# Shaping a nanobody against a MerR-type domain

The target is an HTH MerR-type domain-containing protein from Bacillales: MMKYYTIGEAAAMYHIPESTLRFYEKKGLLPFIKRDEAGRRLFSERQLALLQIVTCLKNTNMPINQIKQYMDWVVEGDSTVENRLDMLLKHKQNVLDEIVLMQEHLKEIDYKIDLYQKQLRGKENQ

The starting design is a nanobody: QVQLQESGGGLVQAGGSLRLSCAASGNTFSIGASGWYRQAPGKEREFVASIIIFGGIGYADSVKGRFTISRDNAKNTVYLQMNSLKPEDTAVYYCAVILLLSDSTFEAEMYWGQGTQVTVSS

Co-folded model of the target and the binder:
């Protein structure tokens, strides 16, 4: 079985563009990516596993510099677990606040939907 | 020791359907991304579909709209529903999963099934 994966395989697995993976590498979010003799990136099983948390943090709007700090702590090892926990607890609160905000925006969308549905029904009755 | 068992392959007429299953057994501490790949005779292995924890799903262009990947976390099983099958879909289908061995260091292994044959006759 293949021990390393191409950038195309990694991108397909996580449903993100290859350019995004190159950006993640450039920003230090995916440490220790190796290159073959042709210069192509080789992704290890560990880096594929790391993509799960990187994608989650990015998609929940954690700033890139904080994601990098988290990844630096992962590289450092088990001694940083408390630091990572503290960061994630703060981030969880930020995500919860964003959920409340999105629920408020959804109420406005629901109001418009209801308004237009009534408008269309009123149009039919006339 | 983790083992993946694919099932559900077989012979089917063009236009038909099959449902592949990939059941993980053994020490299944944490299963992350899961996927299906296929290899036709004389060709390289190609990506078919993937699903990540919390529902992100991707498909190869050649199967989009015809194949559906899903996951049953309670059974540690990944499914591939294949509809509107074409002779070009004939291949050995492999399940692959990433197993997270350590949540703190993100040590991981990718496991591959032994493969299940899908043959679509015209």
């Amino acid at each position: 079985m293949m021990k390393y994966y191409t950038i195309g395989e990694a991108a397909a697995m996580y449903h993100i563009p290859e350019s995004t993976l190159r950006f993640y590498e450039k920003k230090g979010l995916l440490p220790f990516i190796k290159r073959d003799e042709a210069g192509r990136r080789l992704f290890s099983e560990r880096q594929l596993a790391l993509l799960q948390i990187v994608t989650c943090l990015k998609n929940t709007n954690m700033p890139i510099n904080q994601i990098k700090q988290y990844m630096d702590w992962v590289v450092e090892g088990d001694s940083t677990v408390e630091n990572r926990l503290d960061m994630l607890l703060k981030h969880k609160q930020n995500v919860l606040d964003e959920i409340v905000l999105m629920q408020e925006h959804l109420k406005e969308i629901d109001y418009k939907i209801d308004l237009y549905q009534k408008q269309l029904r009123g149009k039919e009755n006339q | 020791q983790v083992q993946l068992q694919e099932s559900g392959g077989g012979l089917v007429q063009a236009g038909g359907s099959l449902r592949l299953s990939c059941a993980a057994s053994g020490n299944t501490f944490s299963i992350g991304a899961s996927g299906w790949y296929r290899q036709a005779p004389g060709k390289e292995r190609e990506f078919v579909a993937s699903i990540i924890i919390f529902g992100g799903i991707g498909y190869a262009d050649s199967v989009k709209g015809r194949f559906t990947i899903s996951r049953d976390n309670a059974k540690n099983t990944v499914y591939l529903q294949m509809n509107s099958l074409k002779p070009e879909d004939t291949a050995v289908y492999y399940c692959a999963v990433i197993l997270l061995l350590s949540d703190s260091t993100f040590e991981a292994e990718m496991y591959w099934g032994q493969g299940t044959q899908v043959t679509v006759s015209s």

Numbering is sequential along each chain, and residues belong to the binder unless assigned to the target. The nanobody sits on a mostly helical surface. CDR1 and CDR2 lie against target residues Ala12 to His15, while CDR3 reaches from target Glu45 and Arg46 across a hydrophobic patch to target Asp78 and Arg84.

All structures and binding effects here are computed, not measured. Each mutant is built from and compared with the parent sequence, the best design so far.

## 1. Ile53→Ser, Thr105→Glu and Met110→Trp

Ile53 grazes target Gln52, and the Thr105 backbone hydrogen-bonds to target Arg46. Met110 packs against target Tyr5, Met13 and Glu45, with a backbone hydrogen bond to the last. All told, this mutant is predicted to bind much more weakly. No reliable pose emerges. Tryptophan may crowd a site that suits flexible methionine.

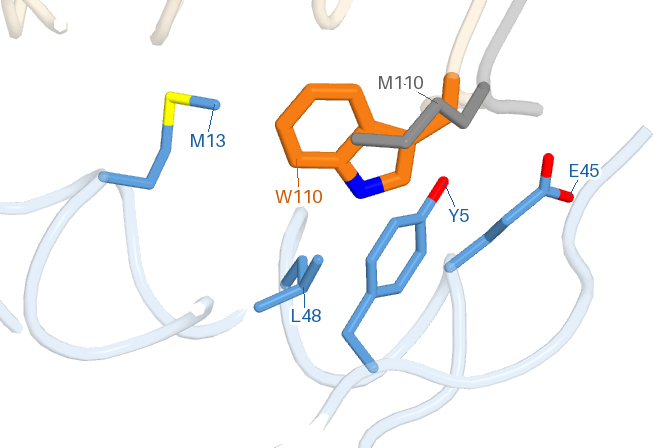
Met110→Trp beside target Tyr5, Met13 and Glu45, with the old side chain gray, the new one orange and target residues blue. These views use one predicted model apiece and draw its polar contacts as dashes; a bond that most other predictions lack is treated as absent in the text.

## 2. Ala33→Pro and Ser104→Gly

Ala33 rests on target Met13, while Ser104 hydrogen-bonds to target Asp78 and, through its backbone, target Arg84. The binder with these changes falls far below the parent sequence in predicted binding. Its placement is uncertain. Proline restricts the backbone and glycine loosens it, so either could reshape a contact loop.

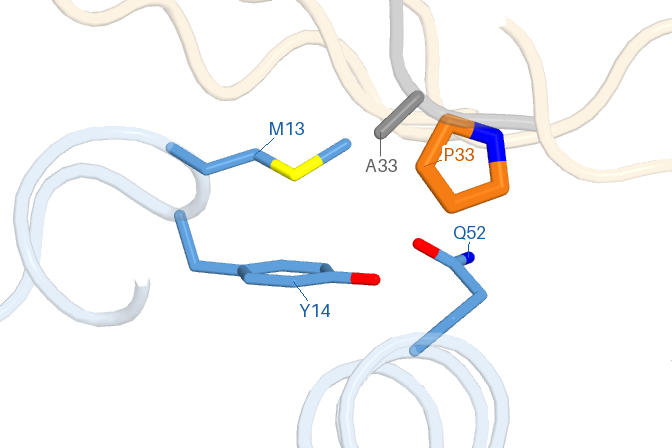
Ala33→Pro near target Met13, Tyr14 and Gln52.

## 3. Ser50→Asp, Phe106→Asp and Glu109→Leu

Ser50 touches target Met13 and hydrogen-bonds to the backbone of target Ala12 and Met13. Phe106 lies on target Leu50, Ile53 and Val74, and Glu109 brushes target Glu45. In essence, these changes push predicted binding sharply downward. No convincing complex forms, plausibly because aspartate brings charge against nonpolar groups.

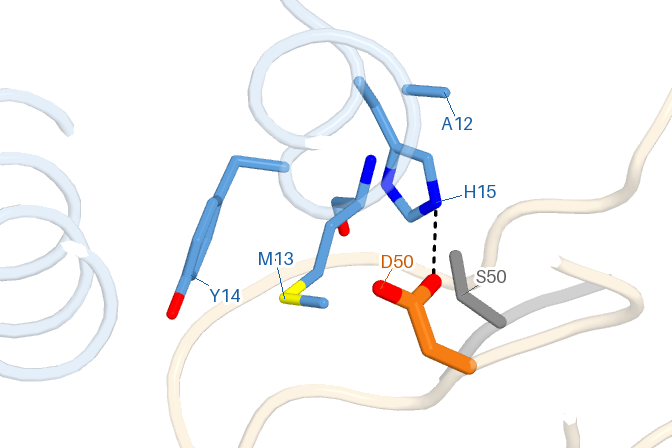
Ser50→Asp beside target Ala12, Met13 and Tyr14.

## 4. Gly56→Asn, Phe106→Asp and Met110→Asp

Gly56 skims target His15, while Phe106 and Met110 supply much of CDR3's packing. The model says these changes greatly weaken the interface. The pose is unresolved. Two hydrophobic side chains become acids, and Asp110 may also repel target Glu45.

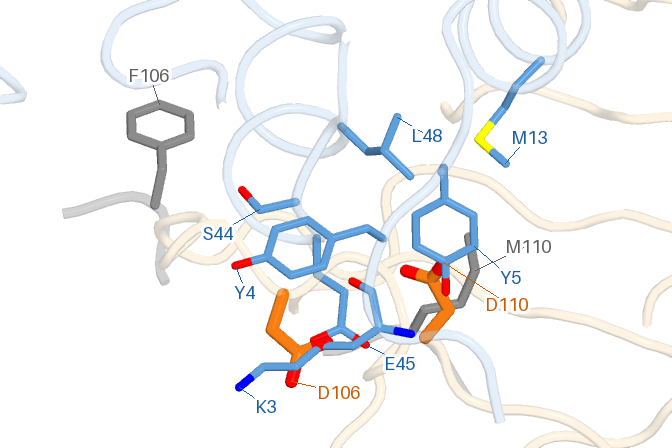
Phe106→Asp and Met110→Asp laid onto the parent sequence's pose, with target Tyr5, Met13 and Glu45.

## 5. Leu100→Asn and Ser104→Arg

Leu100 lightly touches target Ala49, and Ser104 bridges target Asp78 and Arg84. Judged against the parent sequence, the pair confers greatly diminished predicted binding. No dependable pose is found. Arginine might be repelled by target Arg84, or Leu100 might support the loop's shape.

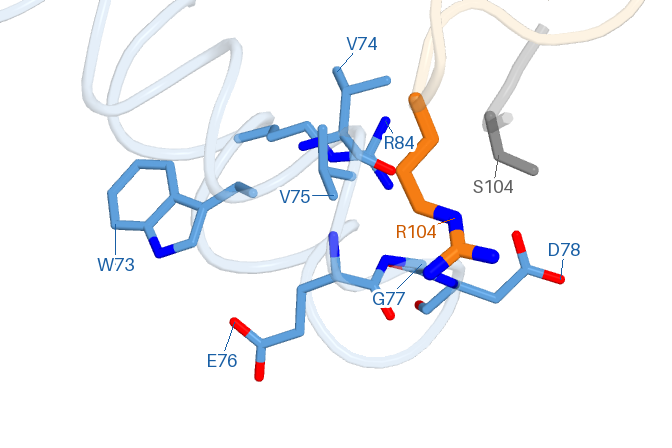
Ser104→Arg laid onto the parent sequence's pose, near target Asp78 and Arg84.

## 6. Gly58→Ser, Glu109→Arg and Met110→His

The Gly58 backbone hydrogen-bonds to target His15. Glu109 just reaches target Glu45, against which Met110 packs. All told, the mutant is expected to bind far more weakly. It has no trustworthy pose. Losing methionine's packing is a recurring suspect, though never tested alone.

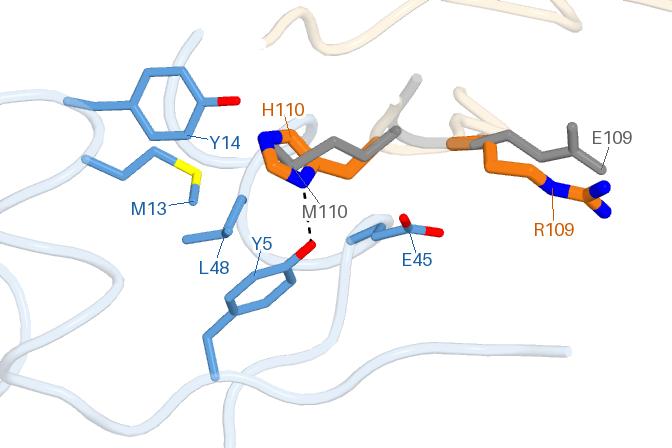
Met110→His and Glu109→Arg near target Tyr5, Met13 and Glu45.

## 7. Ile98→Leu and Phe106→Tyr

Ile98 contacts target Leu48 and Ala49, and Phe106 covers target Leu50, Ile53 and Val74. The binder with these changes is predicted to outbind the parent sequence by a wide margin, and takes its place. Both residues keep their packing, and Tyr106 adds a hydrogen bond to target Tyr70. A hydroxyl finding a partner beside the hydrophobic patch could explain the gain, although Leu98 may contribute.

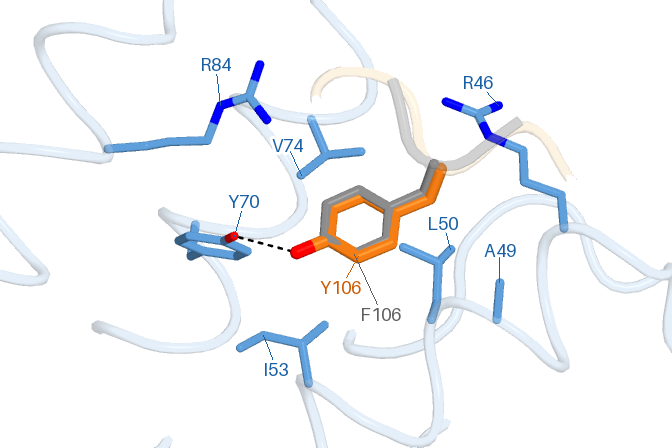
Phe106→Tyr among target Leu50, Ile53, Tyr70 and Val74.

## 8. Ala33→Leu, Ile52→Pro and Ser104→Val

In the current parent sequence, Ala33 has no steady contact, Ile52 leans on target Tyr14 and Gln52, and Ser104 bonds to target Asp78 and Arg84. Overall, these changes push predicted binding upward, and all three are carried forward.

Leu33 picks up target Tyr14 as Pro52 lets go. Val104 trades the hydrogen bond to target Asp78 for packing against that residue and target Val81, keeping its backbone bond. Tyr37 also gains target Met13, and Leu98 gains target Glu45. The added packing probably outweighs the lost contacts.

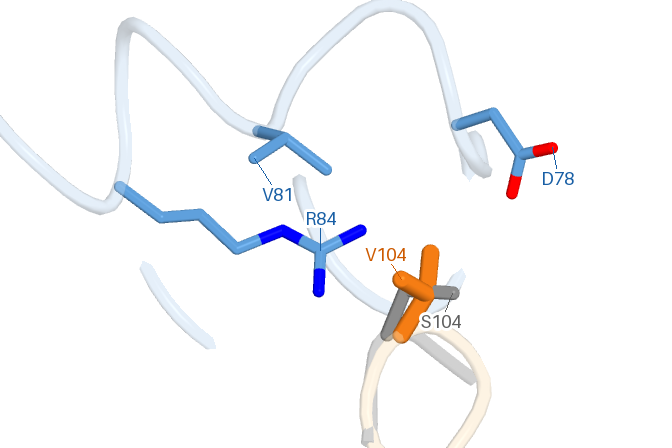
Ser104→Val beside target Asp78, Val81 and Arg84.

## 9. Ala108→Tyr and Met110→Asn

Ala108 sits loosely against target Glu45, Arg46 and Ala49, while Met110 now packs against target Tyr5 and Glu45. The model says the pair markedly weakens the interface. Tyr108 meets target Arg46, and Asn110 hydrogen-bonds to target Glu45 but misses target Tyr5. Thr105 and Tyr106 lose their hydrogen bonds, suggesting that the new contacts displace the loop.

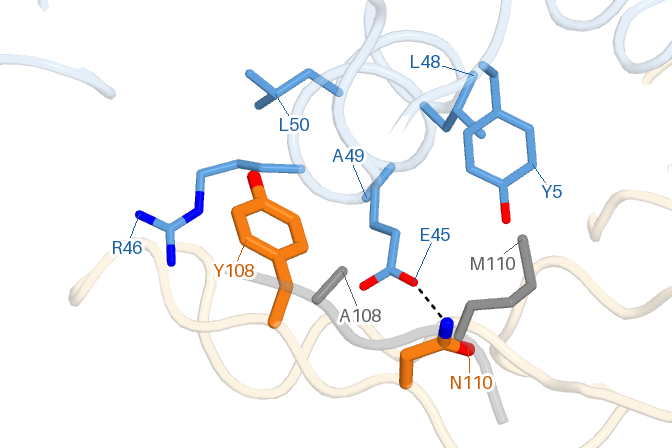
Met110→Asn and Ala108→Tyr near target Tyr5, Glu45 and Arg46.

## 10. Thr28→Val and Tyr106→Gly

Thr28 makes no lasting contact, whereas Tyr106 covers the hydrophobic patch and bonds to target Tyr70. Relative to the parent sequence, these changes confer diminished predicted binding. Val28 stays clear of the target, and Gly106 only grazes target Arg46, Ala49 and Leu50. Although Glu107 now packs against target Arg46, that apparently cannot replace the ring.

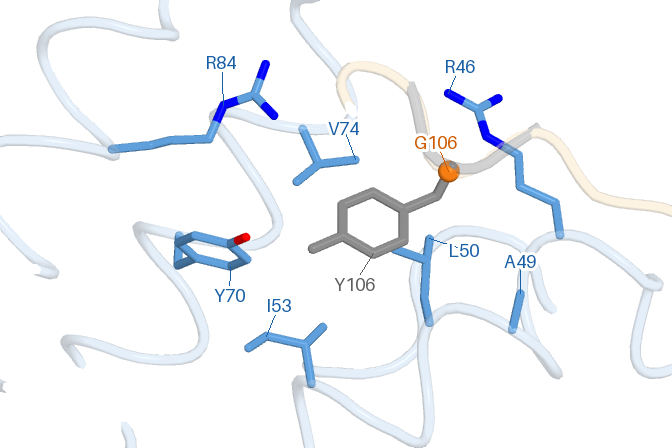
Tyr106→Gly near target Leu50, Ile53, Tyr70 and Val74.

## 11. Ser50→Met, Leu98→Tyr and Val104→Trp

Ser50 bonds to the backbone of target Met13. Leu98 contacts target Glu45, Leu48 and Ala49, and Val104 packs against target Asp78 and Val81. All told, predicted binding is much weaker. The model cannot settle on a pose. Met50 lacks serine's hydroxyl, and extra bulk at 50 or 98 may obstruct close approach.

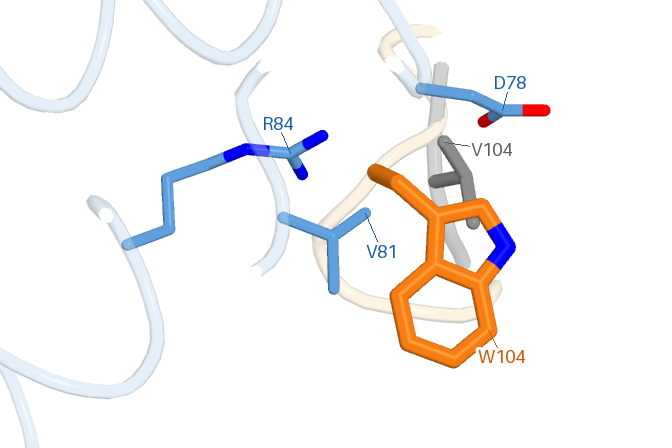
Val104→Trp near target Asp78, Val81 and Arg84.

## 12. Leu33→Tyr and Ser50→Thr

Leu33 rests on target Tyr14, and Ser50 engages target Met13. The binder with these changes roughly matches the parent sequence in predicted binding and is not adopted. Thr50 preserves the hydrogen bond, as its hydroxyl allows, while Tyr33 switches to target Met13. Pro52, Phe54 and Tyr106 gain packing, while Tyr37, Phe47 and Leu98 lose some, so the effects seem to cancel.

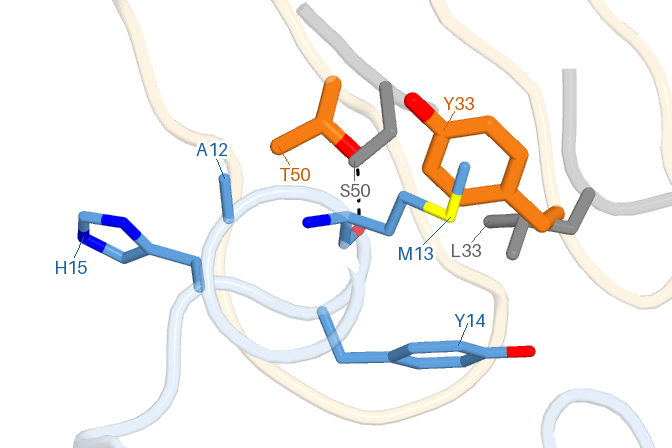
Ser50→Thr and Leu33→Tyr beside target Met13 and Tyr14.

## 13. Leu98→Ile and Ala108→Leu

Leu98 packs against target Glu45, Leu48 and Ala49, near the lightly touching Ala108. In short, the pair pushes predicted binding steeply downward. No credible pose remains. Since the starting design accommodates Ile98, suspicion falls on enlarging Ala108, as also happens in mutant 9.

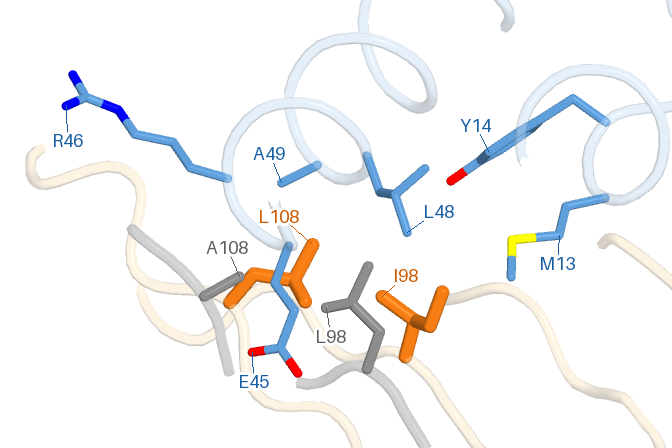
Leu98→Ile and Ala108→Leu near target Glu45, Arg46, Leu48 and Ala49.

## 14. Leu33→Tyr, Ser50→His and Glu107→Met

Leu33 and Ser50 hold target Tyr14 and Met13, respectively, while Glu107 brushes target Arg46. The model says these changes severely weaken the interface. The binder has no well-defined position. Tyr33 is tolerated in mutant 12, pointing to histidine's bulk or the loss of Glu107's charge.

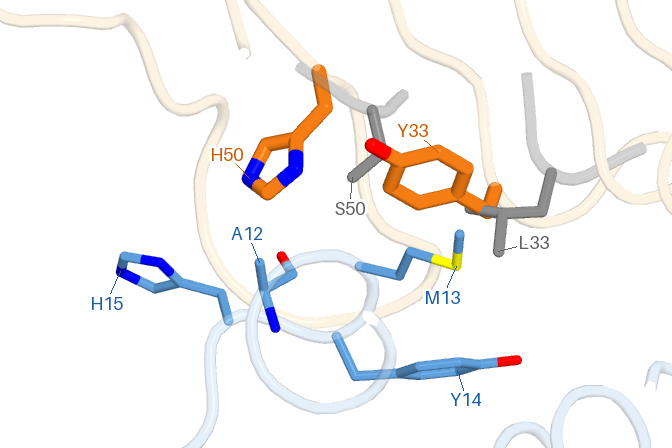
Ser50→His and Leu33→Tyr near target Met13 and Tyr14.

## 15. Leu100→Pro and Tyr106→Met

Leu100 skims target Ala49, and Tyr106 spans the hydrophobic patch. Judged against the parent sequence, the pair confers much poorer predicted binding. Pro100 makes no steady contact. Met106 retains target Leu50 and Val74 but loses target Ile53 and Tyr70. The drop exceeds that of the Gly106 mutant, so proline may also distort CDR3.

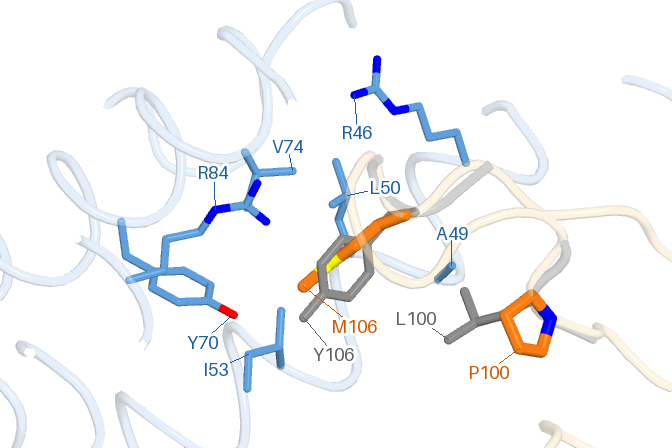
Tyr106→Met and Leu100→Pro near target Ala49, Leu50, Ile53 and Tyr70.

## 16. Val104→His, Glu109→Val and Met110→Lys

Val104 contacts target Asp78, Val81 and Arg84. Glu109 grazes target Glu45, and Met110 packs against target Glu45 and Tyr5. All told, this mutant is predicted to bind far more weakly.

His104 hydrogen-bonds to target Asp78 and Lys110 to target Tyr5, while Val109 loses contact. The pose shifts: CDR2 gains packing, but Thr105 and Tyr106 lose their hydrogen bonds, and Tyr106 leaves target Ile53. The new polar contacts seem a poor exchange for CDR3's original fit.

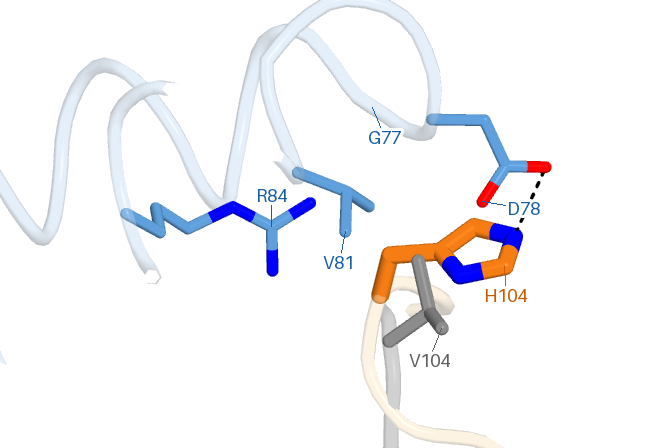
Val104→His beside target Asp78, Val81 and Arg84.

## 17. Ile57→Asn, Val104→Trp and Glu109→Arg

Ile57 and Glu109 lightly touch target His15 and Glu45, respectively, while Val104 packs against target Asp78 and Val81. The binder with these changes is predicted to match the parent sequence approximately, and is not adopted. Asn57 and Arg109 remain peripheral, and Trp104 reproduces valine's contacts. Position 104 apparently has room, implicating Met50 or Tyr98 in mutant 11.

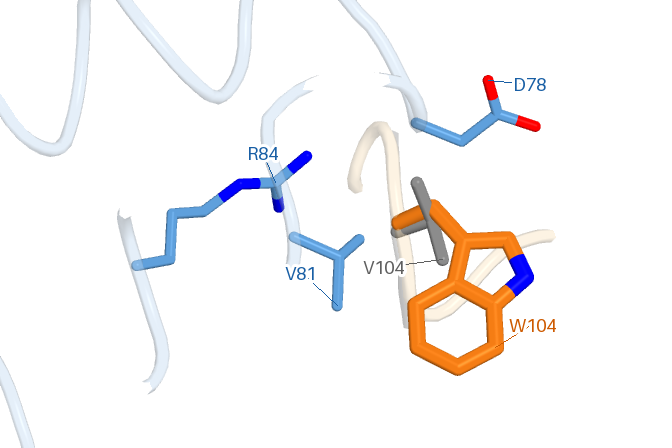
Val104→Trp beside target Asp78, Val81 and Arg84.

## The resulting design

The best design is mutant 8: QVQLQESGGGLVQAGGSLRLSCAASGNTFSIGLSGWYRQAPGKEREFVASIPIFGGIGYADSVKGRFTISRDNAKNTVYLQMNSLKPEDTAVYYCAVLLLLSDVTYEAEMYWGQGTQVTVSS

It carries Ala33→Leu, Ile52→Pro, Ile98→Leu, Ser104→Val and Phe106→Tyr. Its interface is modelled with confidence, and its predicted binding far exceeds that of the starting design.

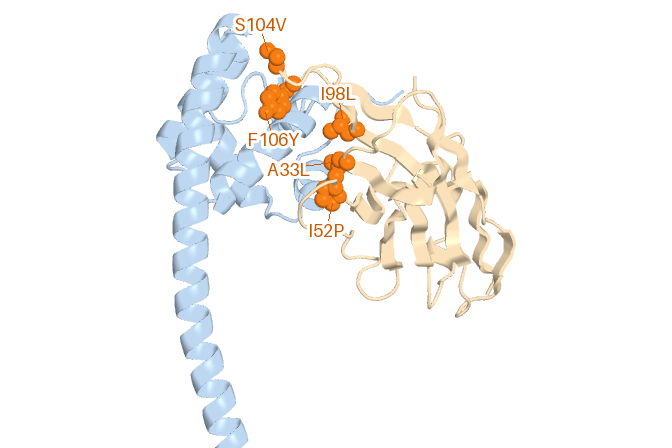
The final complex, with the target pale blue, the binder pale orange and changed side chains as orange spheres.

## What this target wants

The predictions favor an interface centered on CDR3. Position 106 suits tyrosine, whose ring covers target Leu50, Ile53 and Val74 while its hydroxyl reaches target Tyr70. Leucine at 98, methionine at 110 and valine or tryptophan at 104 supply packing. The backbone at 104, 105 and 110 hydrogen-bonds to target Arg84, Arg46 and Glu45, respectively.

Around target Met13 and Tyr14, the predictions favor a small hydroxyl-bearing residue at 50 and leucine or tyrosine at 33. Framework Tyr37, Phe47 and Trp112 add packing, and the binder's Arg45 forms a salt bridge with target Glu9. Positions 57 and 109 appear more permissive.

The predictions disfavor bulk at 50 or 108, charge at 50, loss of the ring at 106, and replacement of Leu100 or Met110. Because every mutant combines changes, these preferences remain inferences.